How does a small protein grip a surface made of exposed strands, where backbone groups need hydrogen-bond partners and nonpolar side chains lie among lysines and histidines? Polar groups give up water when they are covered, so a binder has to offer them something in return while also fitting the shape of the site. That is the problem posed by this target, a gamma-butyrobetaine hydroxylase-like N-terminal domain-containing protein from Pseudomonadota.

The target sequence is: MIKPTKIHLHKQSKTLEIGFSDNTSQLYQLPAELLRTHSPSAEVRGHGVGQEVLVYGKINVGINSIKPAGNYGLHIYFDDGHDSGIFTWTYLKELGATQDALWESYLEKLKAAGKNRDPHIAVVHFP

The starting design is a 76-residue minibinder: MDKFERRLRELAKEADEMESLEEFMERIRKIIRKHREEEPVDEEDEEIYVLTSPKGNEYILYMDGGGYAELTKIPN

Predicted complex (target, then binder):
């Protein structure tokens, strides 16, 4: 039902730009970090409801490439080696439409878990 | 809608009259060449356009900034 009209991977700014057929004047800007931390793969979702994995330390992640996955989504190849998730067109639109709320919720989860977006910040030197 | 996207979608209106996917791609390549002459291209970027003909045939155009392009017809 929902289908993209254009997708543009901006590698320098680490941003996936995407427009959809139901509103061609709306272009969503999806940061690579948001996509990586909300990837639909089993590594992020775990093995069921309530078993989602909190992904952290990904502030610098980028996207190496994108490839259509059949007629239904996008396979995104992240530069940290994560490539097991397929983002459906519906999921990508959901991310675009709700990204501010998702990001706020994500940051709250990081704080509650004592984790950081920067992989180098929580390093404590012992001896 | 920028000039490049507009040109692609105008060409797609003629896709049903073309003899082959190869003919469609050759005409797309001319539009890509003109676009690269008119605008800066980030060689690292990748773009995907979904094009639809009047009869409802759908095509995926993948392209990068380095000159590679691939046109695929979506099966019904």
């Amino acid at each position: 039902m929902i289908k993209p009209t254009k997708i543009h991977l901006h590698k320098q700014s680490k941003t996936l730009e995407i427009g959809f057929s139901d509103n061609t004047s709306q272009l969503y800007q999806l940061p690579a970090e948001l996509l990586r931390t909300h990837s639909p793969s089993a590594e992020v979702r775990g093995h069921g409801v309530g078993q989602e994995v909190l992904v952290y330390g990904k502030i610098n992640v980028g996207i190496n490439s994108i490839k259509p996955a059949g007629n239904y989504g996008l396979h995104i190849y992240f530069d940290d080696g994560h490539d097991s998730g397929i983002f459906t067109w519906t999921y990508l639109k959901e991310l675009g439409a709700t990204q501010d709320a998702l990001w706020e919720s994500y940051l709250e989860k990081l704080k509650a878990a004592g984790k950081n977006r920067d992989p180098h910040i929580a390093v404590v030197h012992f001896p | 809608m920028d000039k490049f996207e507009r040109r692609l979608r105008e060409l797609a209106k003629e896709a049903d009259e073309m003899e082959s996917l190869e003919e469609f791609m050759e005409r797309i390549r001319k539009i890509i060449r003109k676009h690269r002459e008119e605008e800066p291209v980030d060689e690292e970027d990748e773009e995907i356009y979904v094009l639809t003909s009047p009869k409802g045939n759908e095509y995926i155009l993948y392209m990068d900034g380095g000159g590679y392009a691939e046109l695929t017809k979506i099966p019904n």

All structures here, and all verdicts on whether binding rises, falls or holds, come from computation rather than measurement. Each mutant is made from the best design so far, called the reference, and compared with it.

## K3R

Lys3, in the binder's first helix, has no lasting contact with the target. Is K3R a gain, a loss or neutral for binding?

The prediction is neutral, and the starting design remains the reference. Arginine keeps the positive charge and likewise finds no steady partner, so the target probably sees little difference.

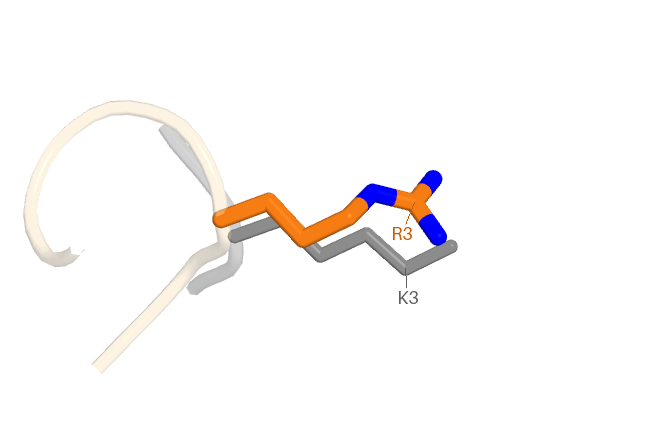
K3R, with the old side chain gray and the new one orange; target residues, blue in these close-ups, are too distant to appear. Each close-up shows one of several predicted models, with close polar atoms joined by dashes; the discussion ignores those that don't recur across predictions.

## M25L

The binder's Met25 sits in the second helix and does not engage the target. Does M25L reduce the binder's affinity?

No, predicted affinity increases, and this mutant becomes the reference. Leu25 does not engage the target either, so contacts cannot explain the gain. Leucine suits helices and is less flexible than methionine, which may help settle the binder's own fold.

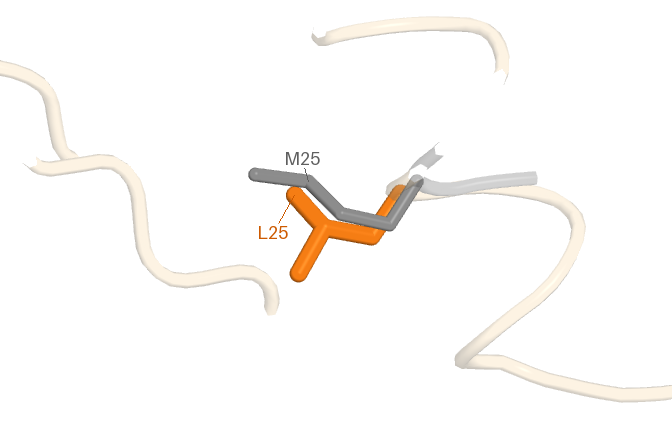
M25L, with no target residue near enough to draw.

## E26R

Next along that helix, Glu26 also lacks a steady partner on the target. Does reversing its charge with E26R strengthen binding?

No, computed binding stays about the same, and the mutation is not kept. Arg26 remains out of contact, which probably makes its charge unimportant to the interface.

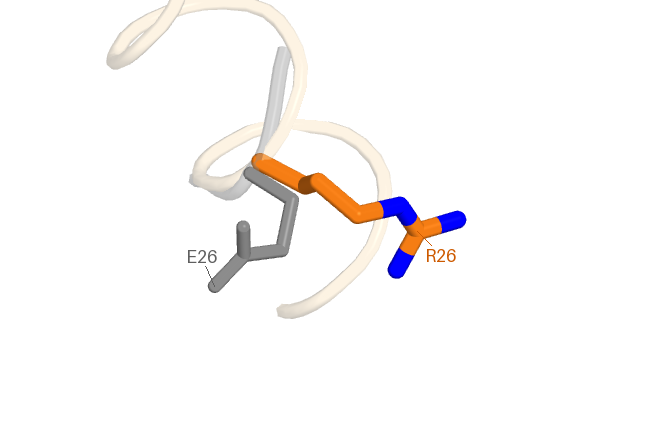
E26R, with no target residue in range.

## E44D

Glu44, in the loop before the binder's first strand, rests against target Lys11 and hydrogen-bonds to it through its own backbone. Should E44D count as a gain, a loss or neutral?

It is neutral in the model, so Glu44 stays. Asp44 preserves both interactions. A bond made by the backbone plausibly has little need of glutamate's extra methylene group.

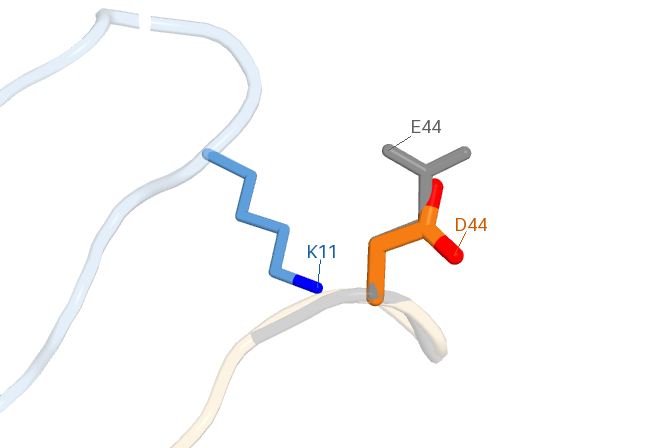
E44D beside target Lys11.

## D45F

In the same binder loop, Asp45 lies against target His8 and hydrogen-bonds both to it and to the backbone of target Lys11. Does D45F reduce affinity for the target?

Yes, affinity is predicted to decrease, and the reference keeps Asp45. Phe45 still leans on His8, but its ring cannot replace the hydrogen bonds. Binder Glu46 gains contact with target Ile66, and binder Glu47 a hydrogen bond to His8, apparently without making up the loss.

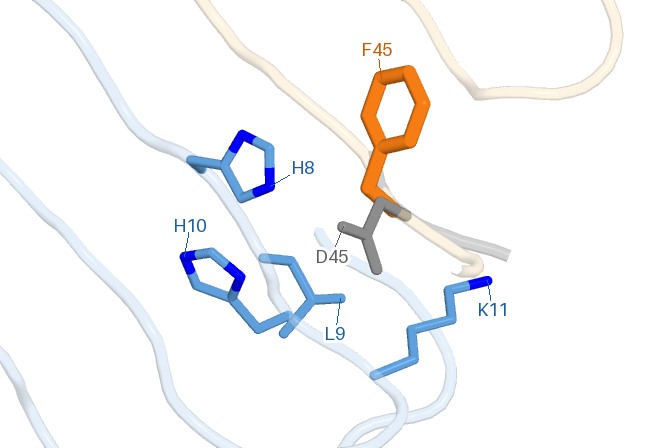
D45F with target His8, Leu9, His10 and Lys11.

## E46T

Glu46, in the binder's first strand, pairs backbone to backbone with target Leu9 and touches target Leu9, Lys11 and Ser65. Its carboxylate forms a salt bridge with Lys11 and a hydrogen bond to the backbone of target Ile66. Does E46T strengthen binding?

No, modelled binding holds about level, and Glu46 is retained. Thr46 keeps the backbone pairing and sits against Leu9 and Ile66, but gives up the carboxylate's interactions. Threonine's branched side chain favors strands, which may compensate.

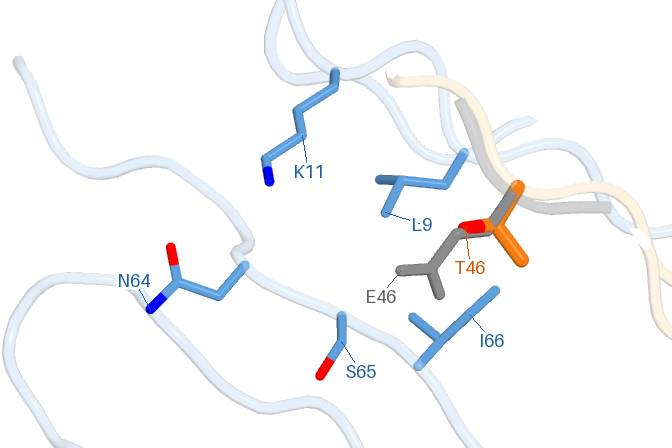
E46T with target Leu9, Lys11, Asn64, Ser65 and Ile66.

## K30A

Lys30, in the binder's second helix, makes no persistent contact with the target. Does K30A bring a gain, a loss or no change?

It brings a predicted gain and joins M25L in the reference. Ala30 makes no contact either, so the interface offers no explanation. Alanine's strong preference for helices could be stabilizing the binder.

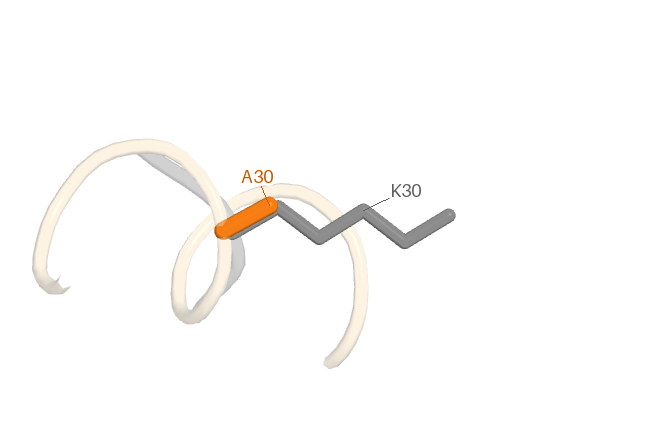
K30A, with no target residue close enough to show.

## R9P

From the binder's first helix, Arg9 donates a hydrogen bond to the backbone of target Thr5. Does R9P lower affinity?

Yes, predicted affinity falls sharply, and the mutant is discarded. Pro9 has no steady hold on the target. Proline also lacks the backbone NH that a helix uses for its own hydrogen bonds, so a distorted helix may add to the cost of the lost contact.

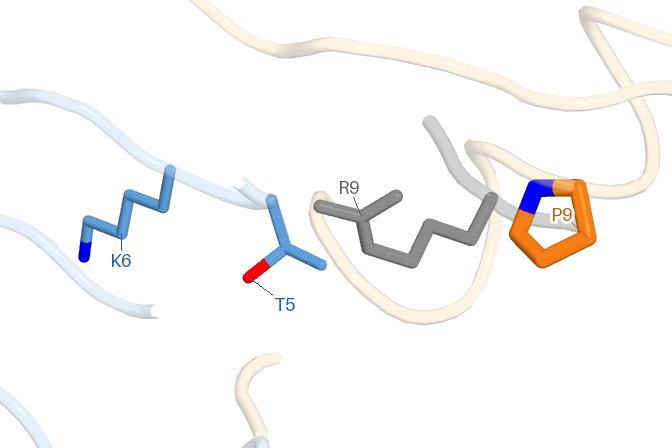
R9P near target Thr5 and Lys6.

## Y49D

Tyr49, in the binder's first strand, lies against target Lys6. Does Y49D, which puts a negative charge near that lysine, strengthen binding?

No, computed binding becomes much weaker, so Tyr49 stays. Asp49 only grazes target Thr5 and Lys6, and the salt bridge from binder Glu5 to Lys6 disappears. The aromatic ring probably supports the lysine's long hydrocarbon stem and positions its charged tip. Aspartate is too small for that role and is also a poor strand former.

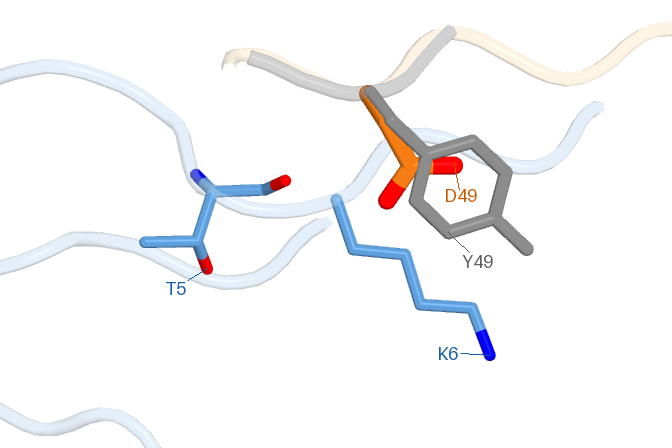
Y49D near target Thr5 and Lys6.

## I60R

Ile60, in the binder's second strand, makes nonpolar contact with target Pro68. Is I60R a gain, a loss or neutral?

It is a predicted loss, and the reference is unchanged. Arg60 still touches Pro68, so no vanished contact accounts for the result. A compact hydrophobic side chain may simply suit the proline ring better than a flexible, charged one.

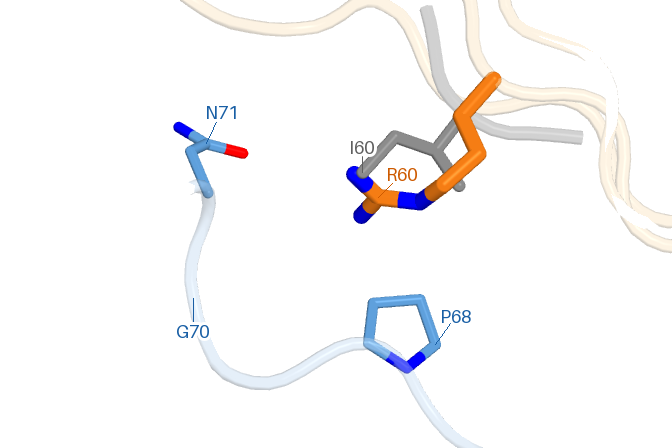
I60R with target Pro68, Gly70 and Asn71.

## I48M

In the binder's first strand, Ile48 pairs its backbone with target Ile7 and nestles against target Ile7, Ile66 and Pro68. Does I48M reduce affinity?

Yes, affinity decreases in the model, and Ile48 is kept. Met48 holds all those contacts and even reaches target Leu74, so touching more residues is no guarantee of improvement. Isoleucine's rigidity and preference for strands may be worth more here than methionine's reach.

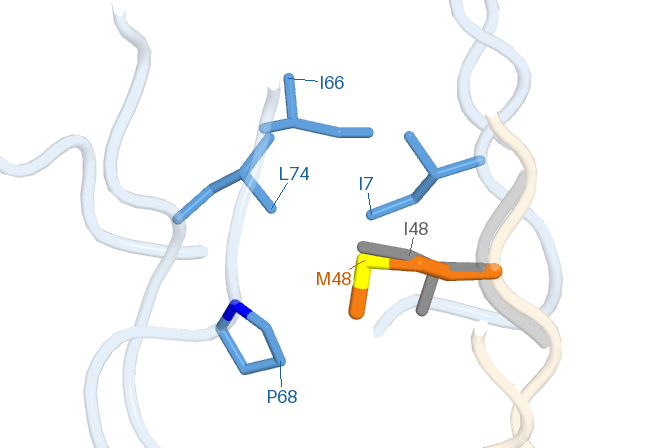
I48M among target Ile7, Ile66, Pro68 and Leu74.

## E47N

Glu47, also in the binder's first strand, rests on target His8. Does E47N make binding stronger?

No, binding is expected to stay about the same, and the mutation is left behind. Asn47 still meets His8, while binder Glu5 settles against target Lys6. The contact at position 47 does not appear to require a negative charge.

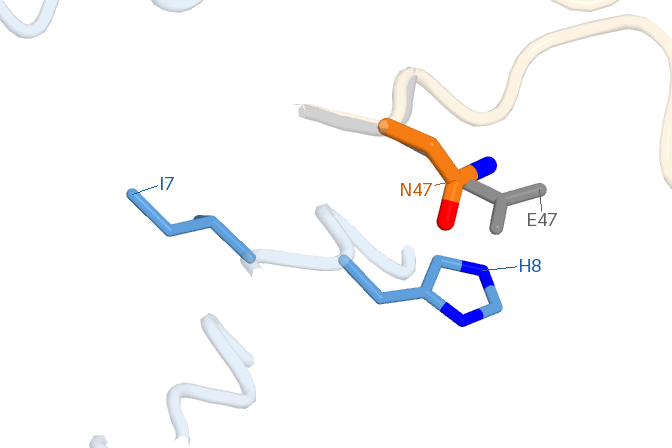
E47N beside target Ile7 and His8.

## D45Y

In the current reference, the binder's loop residue Asp45 touches target His8 and Leu9, with hydrogen bonds to His8 and the backbone of target Lys11. Is D45Y a gain, a loss or neutral for binding?

It is a large predicted loss, so Asp45 remains. Tyr45 merely brushes His8 and Leu9. Nearby, binder Glu47 gains a hydrogen bond to His8, and the backbone of binder Glu44 switches its bond from the side chain of Lys11 to its backbone. As with phenylalanine, a bulky ring seems unable to reproduce aspartate's close polar fit, even with a hydroxyl at its tip.

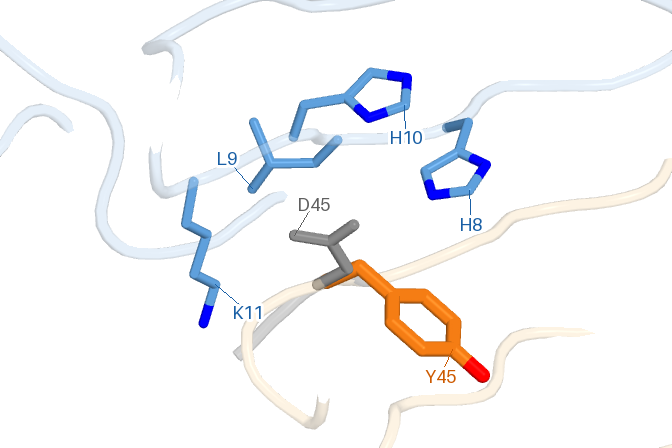
D45Y with target His8, Leu9, His10 and Lys11.

## Y62E

Tyr62, in the binder's second strand, makes only glancing contact with target Ile66. Does Y62E reduce the binder's affinity?

No, predicted affinity rises, and Y62E enters the reference alongside M25L and K30A. Glu62 forms a salt bridge with target Lys67 and lies against target Pro68. The likely benefit is that a little-used ring gives way to a side chain with the charge and reach to engage the lysine.

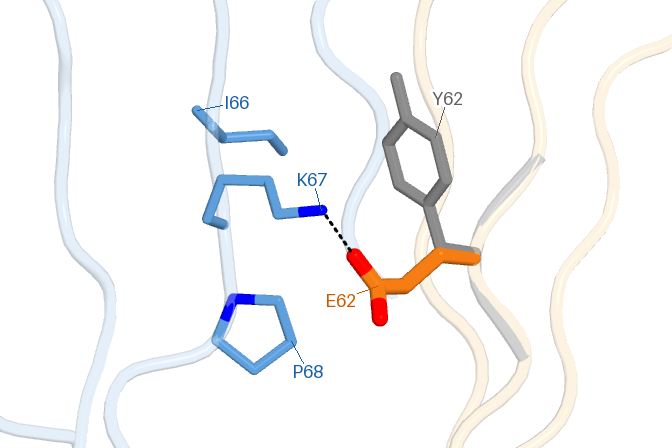
Y62E with target Ile66, Lys67 and Pro68.

## E46L

Back in the binder's first strand, Glu46 contacts target Leu9 and Ser65, with polar links to target Lys11 and the Ile66 backbone. Does the hydrophobic replacement E46L strengthen binding?

No, modelled binding weakens, and the mutant is set aside. Leu46 keeps the backbone bond to Leu9 and touches Leu9, Ser65 and Ile66. The carboxylate's links are gone, as is the hydrogen bond from binder Glu44 to Lys11. Threonine gave up the carboxylate in an earlier reference without evident cost, so perhaps leucine lacks its compensating fit to the strand.

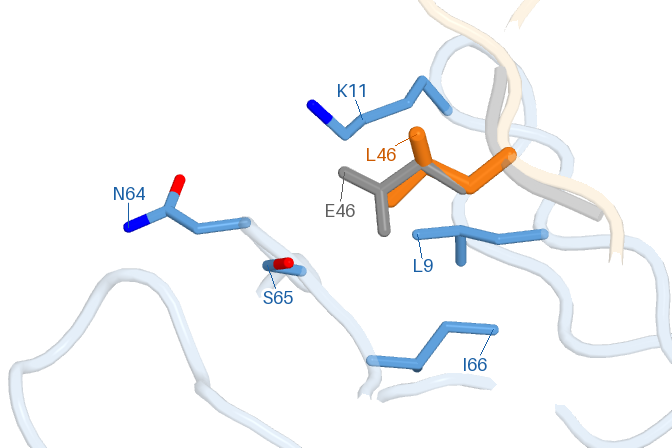
E46L with target Leu9, Lys11, Asn64, Ser65 and Ile66.

## E46P

Besides its salt bridge to target Lys11, binder Glu46 joins the two chains through its backbone bond with target Leu9. Does E46P amount to a gain, a loss or no change?

The computed result is a loss, and Glu46 stays. The backbone bond survives, since proline can still accept one, and Pro46 touches target Leu9, Lys11 and Ile66. The side chain's polar bonds are lost, however, and the ring may constrain the strand awkwardly.

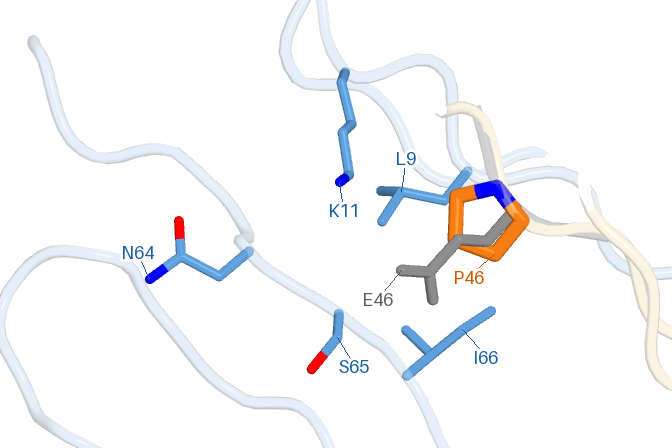
E46P with target Leu9, Lys11, Asn64, Ser65 and Ile66.

## E46D

Binder Glu46 lies along target Lys11 and Ser65 while its carboxylate bonds to Lys11 and the target's Ile66 backbone. Does shortening it with E46D lower affinity?

Yes, affinity is predicted to drop, leaving the reference as it is. Asp46 retains both polar links and the pairing with target Leu9, but trades packing against Lys11 and Ser65 for Ile66. Elsewhere, binder Glu58 gains packing against target Lys3. These contacts do not clearly explain the loss, though the shorter side chain may make its bonds under strain.

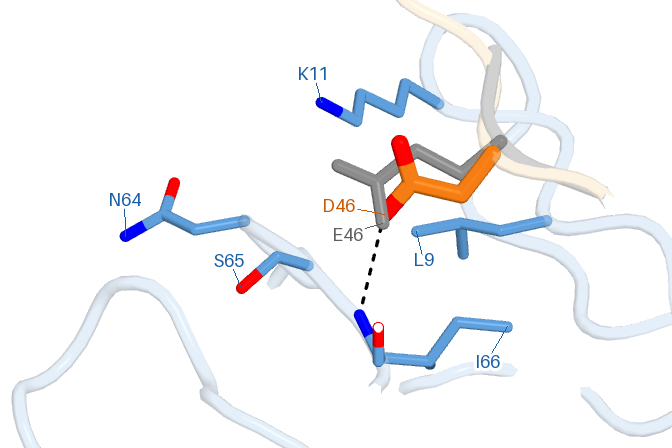
E46D with target Leu9, Lys11, Asn64, Ser65 and Ile66.

## E62K

Glu62, in the binder's second strand, pairs its charge with target Lys67 and touches target Pro68. Does E62K strengthen binding?

No, predicted binding is far weaker, and Glu62 is retained. Lys62 finds a hydrogen bond to the backbone of target Ile66 but loses both earlier contacts. Repulsion from Lys67 probably replaces attraction, which supports the idea that negative charge is what makes glutamate better than tyrosine here.

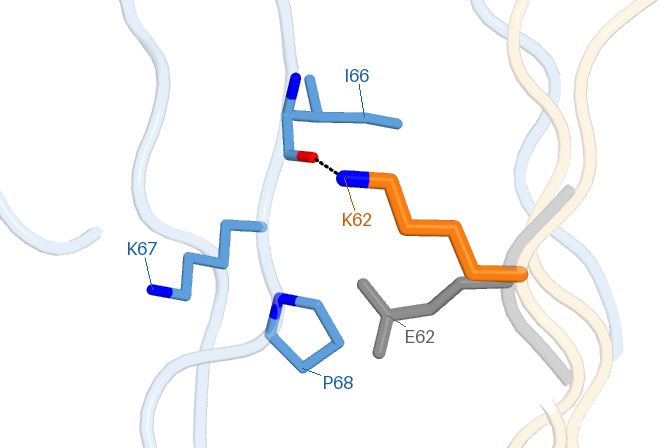
E62K with target Ile66, Lys67 and Pro68.

## E46K

In the binder's first strand, Glu46 also has a lysine partner, target Lys11, along with contacts to target Leu9, Ser65 and Ile66. Is the charge reversal E46K a gain, a loss or neutral?

It is a loss in the model and is not carried forward. Lys46 touches Leu9 and Ile66 and hydrogen-bonds to both backbones, but the salt bridge disappears, as does binder Glu44's hydrogen bond to Lys11. The added positive charge may push that target lysine away.

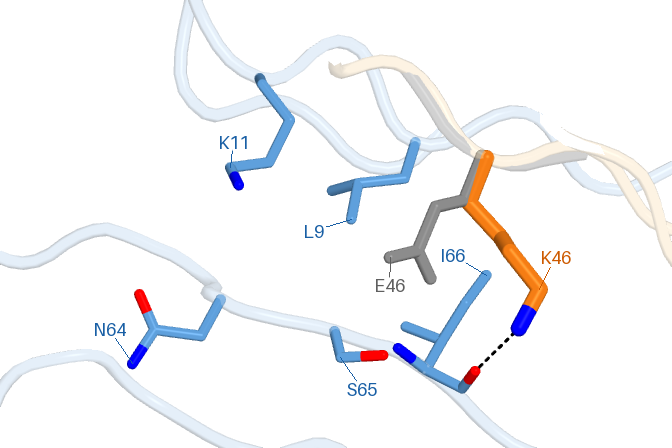
E46K with target Leu9, Lys11, Asn64, Ser65 and Ile66.

## What this target asks of a binder

The best design carries M25L+K30A+Y62E. It is predicted to bind far better than the starting design, and its interface is modelled with confidence.

Its sequence is: MDKFERRLRELAKEADEMESLEEFLERIRAIIRKHREEEPVDEEDEEIYVLTSPKGNEYILEMDGGGYAELTKIPN

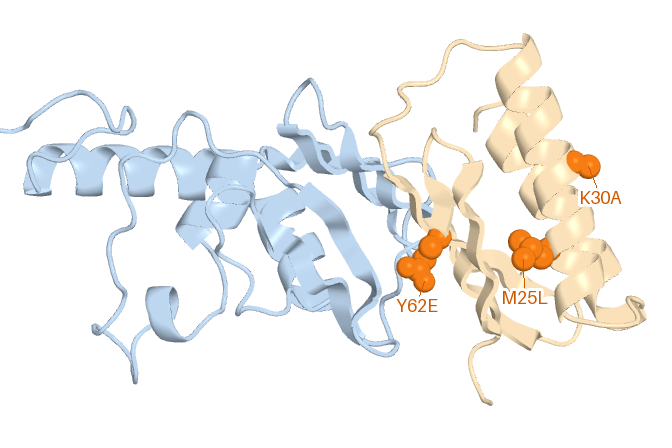
The whole final complex, with the target pale blue, the binder pale orange and the side chains that differ from the start as orange spheres.

The predictions favor a binder that lays a strand alongside the target's, with the backbones of binder Glu46, Ile48 and Val50 paired to target Leu9, Ile7 and Thr5. Branched hydrophobic side chains suit the adjoining nonpolar patch, where binder Ile48 meets target Ile7, Ile66 and Pro68, and binder Ile60 also covers Pro68. The aromatic ring of binder Tyr49 appears to support target Lys6, while binder Arg9 reaches the Thr5 backbone from a helix.

Around this core, the predictions favor acids of suitable length: binder Glu62 for target Lys67, and binder Asp45 for target His8 and the Lys11 backbone. At binder position 46, nothing tried beats glutamate and only threonine matches it, so charge alone does not decide the fit. Binder positions 44 and 47 tolerate the modest polar swaps tried. Away from the interface, Leu25 and Ala30 are preferred, possibly because they steady the binder's second helix.

The predictions argue most strongly against proline at binder position 9, tyrosine at 45, aspartate at 49 and lysine at 62. They also disfavor phenylalanine at 45, methionine at 48, arginine at 60, and leucine, proline, aspartate or lysine at 46. On this lysine-rich surface, an added acid is favored where it reaches a partner without sacrificing useful packing.